The N-terminal splicing region of a Flavobacterium intein poses a problem of mixed chemistry. Its strands and loops place acidic, basic and hydrophobic side chains close together, so a binder must cover nonpolar surface without leaving buried charges unpaired. The binder here is a nanobody, and each chain is numbered sequentially, without an antibody numbering scheme.

Target: MKTKITFLLLMIVSVTLYSFKQQTSPVLTLTNIKTNKSIKVCEKYNPDKIEALLGKAITLDKEILEKGEAPVFTFNYDGLVMEMQNDQMKLLTITNKKWKLNKFTIGVNVEDIAAVHEKHDAKFVRDRRFKVKNSKAVIFAQTDSEQKVTKLGVVF

Starting nanobody: QVQLQESGGGLVQAGGSLRLSCAASAAIFRRFGMGWYRQAPGKERAAAAAANIDGSTFAADSVKGRFTISRDNAKNTVYLQMNSLKPEDTAVYYCAAIRPGSDVPDYWGQGTQVTVSS

All structures are predictions, and every outcome is computed from them rather than measured. Each step alters the working design, the best sequence so far.

## Step 1: R31M, F32L, F58Q

Binder Arg31 pairs with target Glu63, hydrogen-bonds to Thr74 and lies against Leu65. Binder Phe32 also meets that leucine, while Phe58 covers target Phe124, Val125 and Arg126. Replacing all three is strongly disfavored by the calculation. No reliable pose emerges, so the cause stays uncertain.

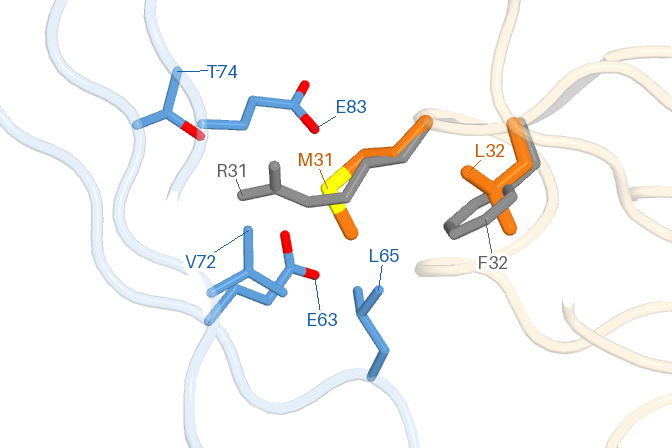
R31M and F32L overlaid on the earlier pose, with old side chains gray, new ones orange, and target residues, including Glu63, Leu65 and Thr74, blue. The close-ups each come from a single predicted structure, whose polar contacts are dashed; the text follows the consensus of the predictions, so the two can differ.

## Step 2: A27G, S102L

Ala27 in CDR1 rests on target Leu65, and Ser102 in CDR3 grazes target Arg129 and Val155. The variant is predicted to bind more tightly and becomes the working design. Gly27 makes little contact, but Leu102 settles against target Val155 and Phe156. Added nonpolar burial is a plausible reason, although neither substitution is tested alone.

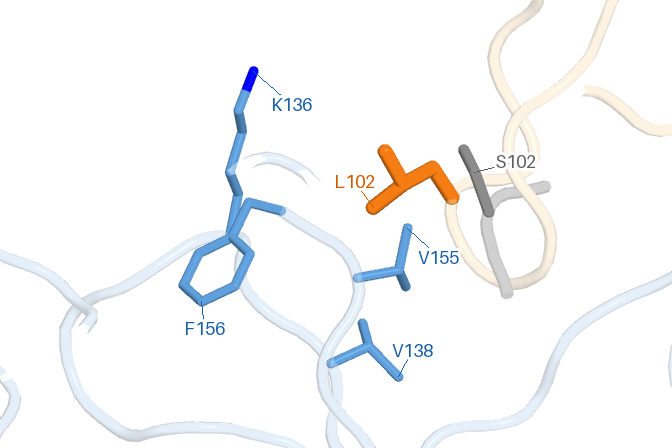
S102L beside target Val138, Val155 and Phe156, with the old binder overlaid on the new pose.

## Step 3: R30N, D103T

Binder Arg30 forms a salt bridge with target Glu63, while Asp103 skims the target loop from His120 to Lys123. This pair is computed to be unfavorable. The pose is uncertain, though neutral asparagine could not preserve the salt bridge.

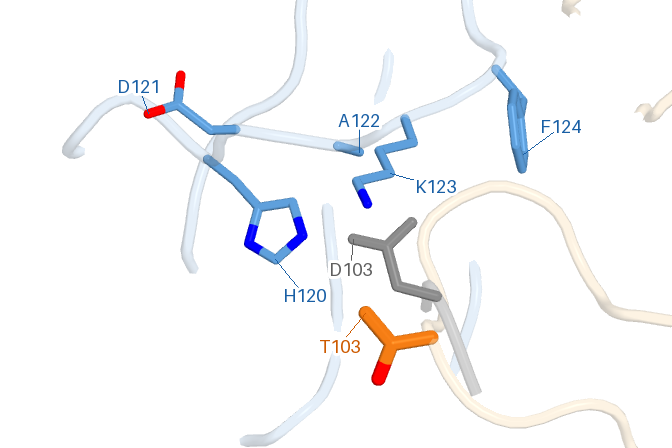
D103T beside target residues His120 to Phe124.

## Step 4: R31L, A50E, L102F

Binder Arg31 now bridges target Glu63 and Glu83. Ala50 touches target Phe124, and Leu102 meets target Val155 and Phe156. Predicted binding is far weaker, with no dependable pose. Lost charge pairing, a carboxylate against an aromatic ring, or crowding could each contribute.

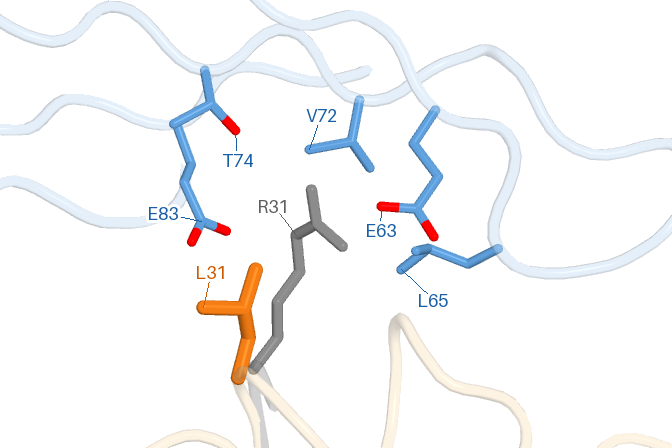
R31L overlaid on the earlier pose, near target Glu63, Leu65 and Glu83.

## Step 5: R31I, L102I

Isoleucine replaces both the binder's arginine between the two target glutamates and its leucine against target Val155. The calculation strongly disfavors the result and cannot place the nanobody reliably. Losing the charge is the more drastic change, but branching at position 102 may also matter.

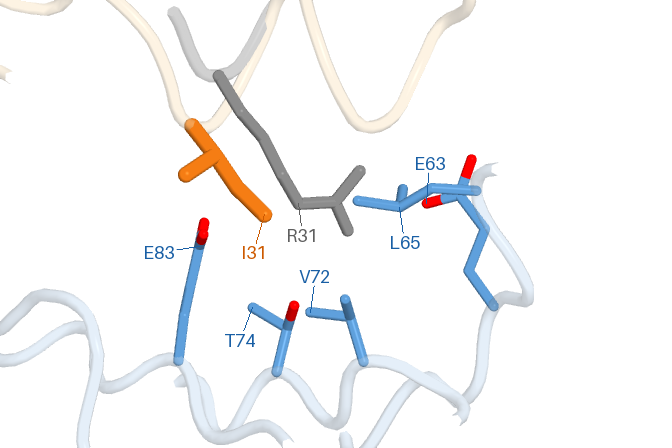
R31I among target Glu63, Val72, Thr74 and Glu83.

## Step 6: R30K, F58A, D103V

Binder Arg30 pairs with target Glu63, Phe58 leans on target Phe124, and Asp103 makes only glancing contact. The variant is predicted to bind more weakly. Lys30 and Ala58 keep those partners, and Val103 reaches target Ala122. Backbone hydrogen bonds from CDR3 rearrange and binder Asn52 loses its bond to the target, which may explain the cost.

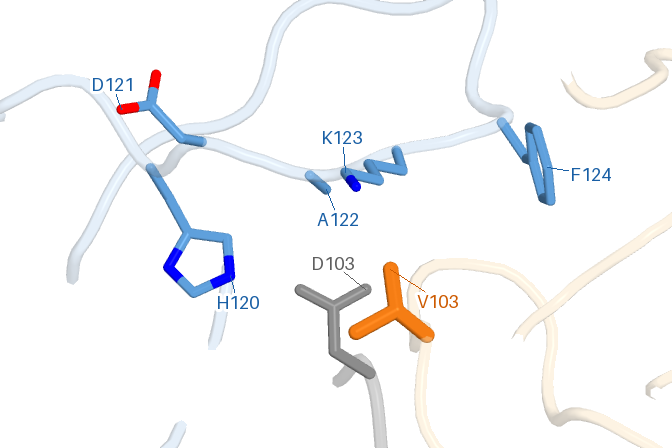
D103V near target Ala122, Lys123 and Phe124.

## Step 7: D103V

Binder Asp103, at the fringe of the target's His120 to Lys123 loop, now changes alone. The substitution is computed to be unfavorable. Valine hardly reaches target Lys123, and binder Pro100 and Gly101 lose their backbone hydrogen bonds to target Arg129 and His120. Aspartate may therefore help position CDR3 despite little direct contact.

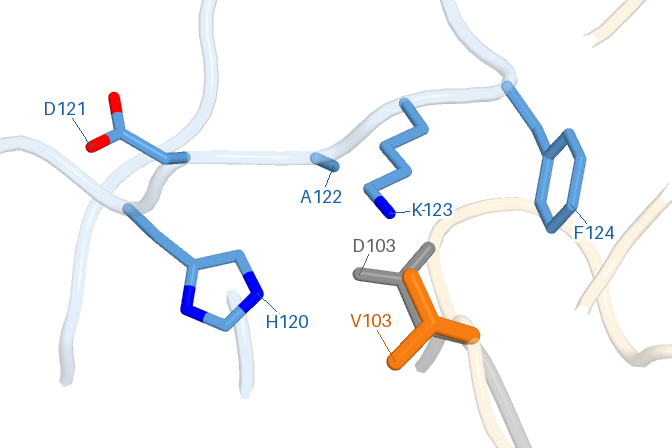
D103V alongside the target loop from His120 to Phe124.

## Step 8: R30K, R99K, D103Y

Binder Arg30 and Arg99 pair with target Glu63 and Glu83, respectively, while Asp103 remains peripheral. The calculation disfavors this combination. Lys30 retains its salt bridge and Tyr103 lies along target Ala122 to Phe124, but Lys99 loses its partner and sits near target Lys90. Repulsion there may offset the added packing.

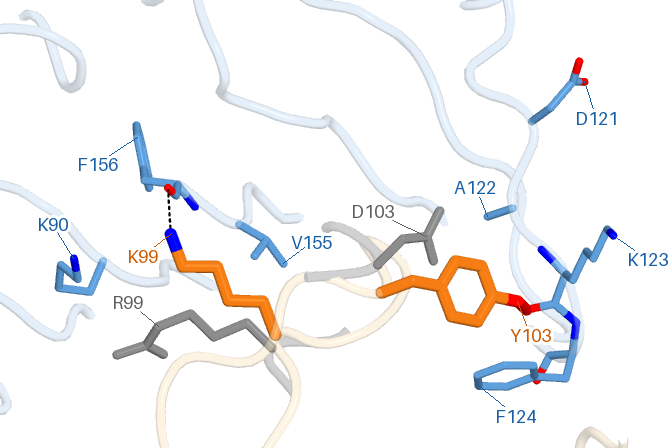
D103Y and R99K with target Lys90, Lys123, Phe124 and Val155.

## Step 9: R31Y, F32M, Y107R

Binder Arg31 engages target Glu63 and Glu83, Phe32 brushes target Leu65, and Tyr107 contacts target Glu66 and Glu69. Weaker binding is predicted. The nanobody shifts, with Tyr31 hydrogen-bonding to Glu83 while Met32 and Arg107 find no lasting partner. Placing a positive charge near glutamates apparently does not ensure a salt bridge.

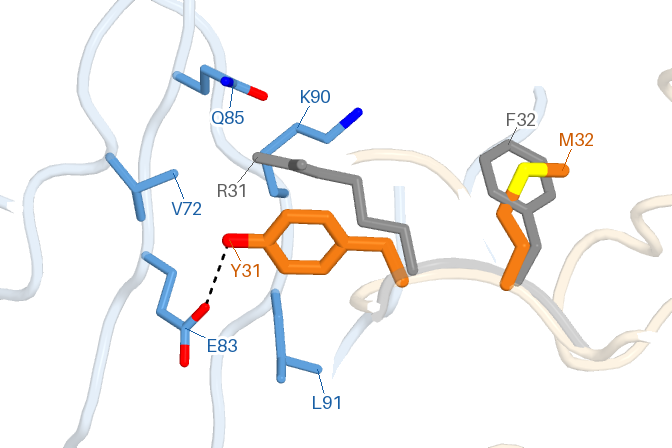
R31Y and F32M near target Glu83, Lys90 and Leu91, with the old binder overlaid on the new pose.

## Step 10: G101Y

Gly101 in CDR3 makes a backbone hydrogen bond to target His120. Tyrosine is favored by the calculation and joins the working design. Its ring lies against target Leu91, Asp127 and Phe140, while binder Arg99 trades its salt bridge for contacts with target Phe156. Covering this partly hydrophobic patch probably outweighs the polar contacts lost.

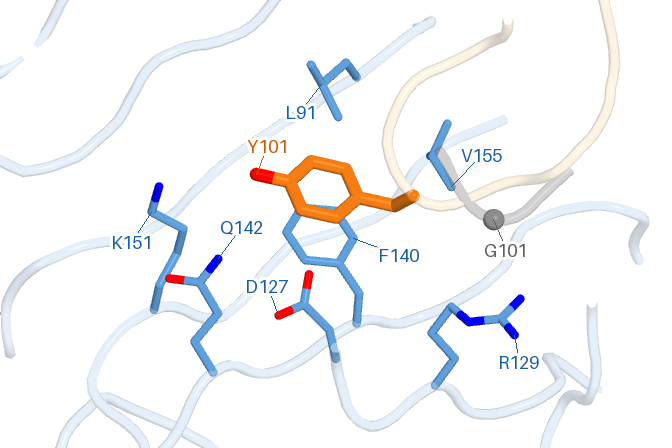
G101Y with target Leu91, Asp127 and Phe140.

## Step 11: G27E, S56I, D103E

Binder Gly27 lightly touches target Glu63 and Leu65, and Ser56 grazes target Arg126. Asp103 now lies along target Ala122 to Phe124, bonding to the backbone. The variant is predicted to bind more weakly. Glu103 preserves those contacts and Ile56 adds little, but Glu27 approaches target Glu63, suggesting charge repulsion.

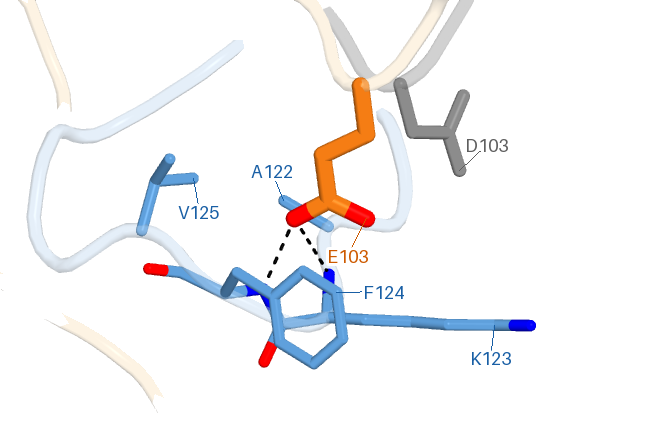
D103E beside target residues Ala122 to Val125.

## Step 12: G27A, S56G, F58Y

Binder Gly27 and Ser56 sit at the margins of the interface, while Phe58 rests on target Lys123 and Phe124. These substitutions are computed to be favorable, and all three are kept. Tyr58 retains the ring's contacts, and binder Asp54 gains hydrogen bonds to the backbone of target Arg126 and Asp127. Ala27 and Gly56 touch little, so the benefit may be indirect.

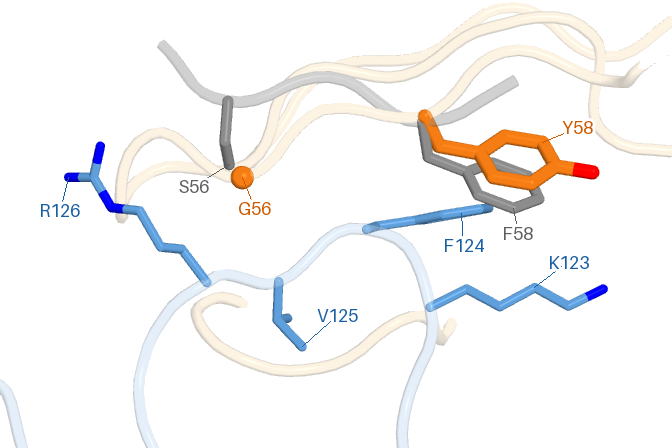
F58Y and S56G beside target residues Lys123 to Arg126.

## Step 13: N52V, G56K, Y58M

In CDR2, Asn52 bonds to the backbone of target Phe124, Gly56 skirts the same loop, and Tyr58 covers target Lys123 and Phe124. Predicted binding falls sharply. Val52 disengages, Lys56 meets the like charge of target Arg126, and Phe124 keeps contact with binder Met58 but loses Ala47 and Ala50. Both repulsion and the missing hydrogen bond may contribute.

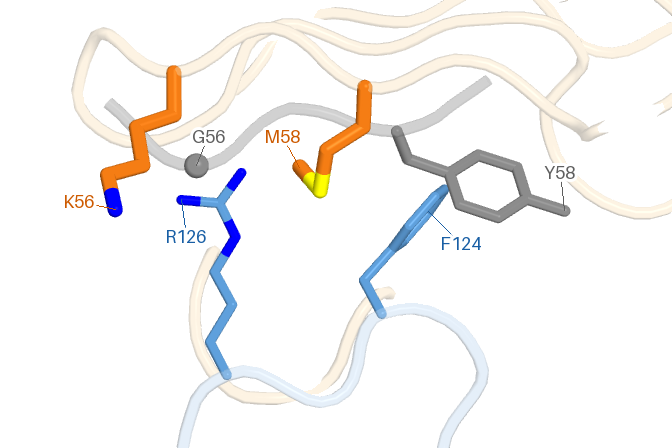
Y58M and G56K near target Phe124 and Arg126, with the old binder overlaid on the new pose.

## Step 14: D54W, D103T

Binder Asp54 bonds to the backbone of target Arg126 and Asp127 and pairs with Arg129. Binder Asp103 bonds to the backbone of target Lys123. Exchanging both is computed to be highly unfavorable. Trp54 only brushes target Val125 and Thr103 has no stable contact, suggesting that these side chains cannot replace the carboxylates' grip on the loop.

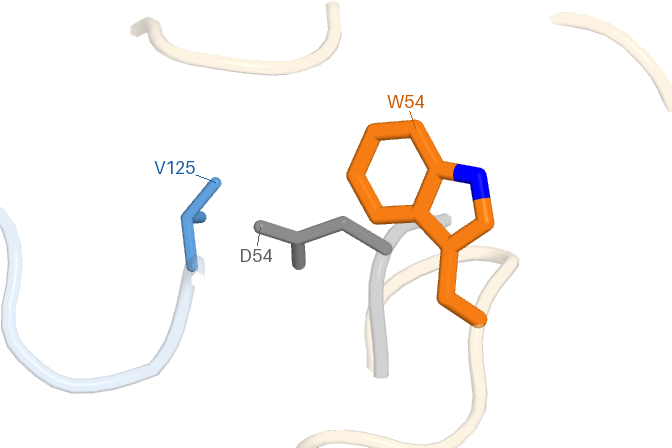
D54W near target Val125, with the old binder overlaid on the new pose.

## Step 15: G56S

Binder Gly56 makes only faint contact with target Phe124 to Arg126. Restoring serine is disfavored by the calculation. Serine also touches little, but binder Asp54 loses the hydrogen bonds gained in step 12. Glycine probably permits a CDR2 turn or close approach that a side chain hinders.

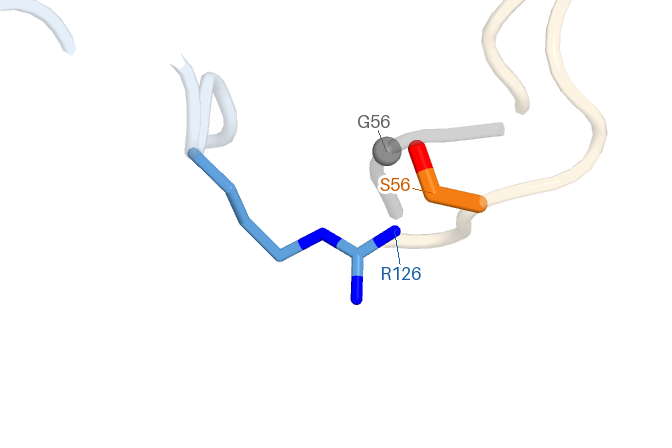
G56S near target Arg126, with the old binder overlaid on the new pose.

## Step 16: A50D, G55P, T57D

Binder Ala50 sits against target Phe124, while Gly55 and Thr57 just reach target Arg126 and Phe124, respectively. The variant is predicted to bind far more weakly. None of the new residues holds a contact, and binder Asn52 and Asp54 lose hydrogen bonds. Charge beside the target's ring and proline's rigidity are both possible causes.

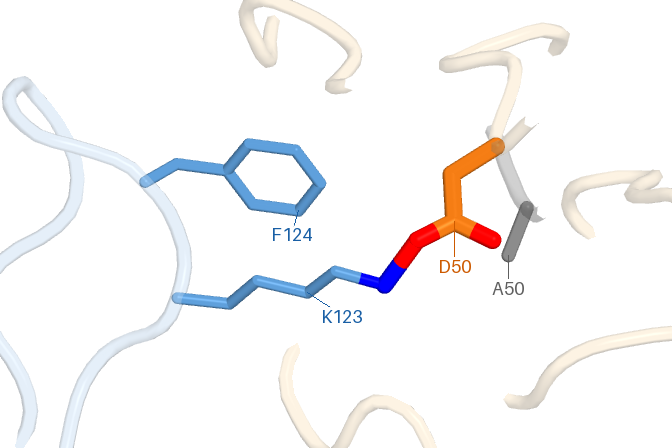
A50D near target Lys123 and Phe124.

## The resulting design

The best design comes from step 12 and carries S56G, F58Y, G101Y and S102L, with position 27 back at alanine. It is predicted to bind far more tightly than the start, with moderate confidence in the modelled interface.

Final nanobody: QVQLQESGGGLVQAGGSLRLSCAASAAIFRRFGMGWYRQAPGKERAAAAAANIDGGTYAADSVKGRFTISRDNAKNTVYLQMNSLKPEDTAVYYCAAIRPYLDVPDYWGQGTQVTVSS

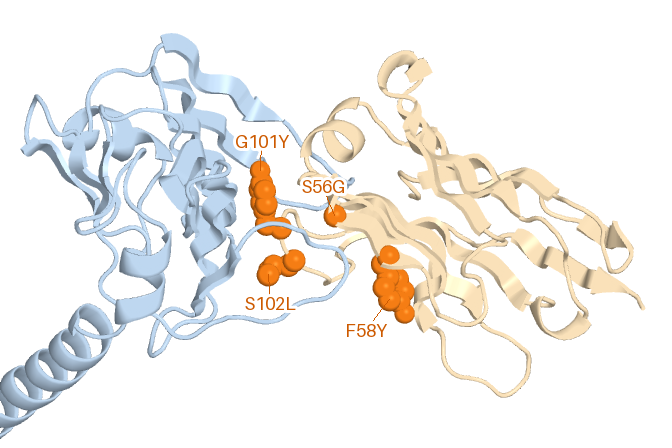
The final complex, with the target pale blue, the binder pale orange and side chains that differ from the start as orange spheres.

The predictions favor positive charge in CDR1, with Arg30 facing target Glu63 and Arg31 facing both Glu63 and Glu83. Every variant lacking Arg31 is disfavored, though each carries other substitutions. In CDR3 they favor an aromatic ring at 101 against target Leu91 and Phe140, leucine at 102 against target Val138 and Val155, aspartate at 103, and tyrosine at 107 beside target Glu69.

Target Phe124 is best accommodated by uncharged binder residues: small alanines at 47 and 50, together with Tyr37, Ile98 and an aromatic ring at 58. Binder Asn52 and Asp54 hold the backbone of that target loop, the latter apparently helped by glycine at 56. The calculations argue against removing these polar groups and, on the evidence of combined substitutions, against an acid at 50 or like charges beside target Glu63 and Arg126.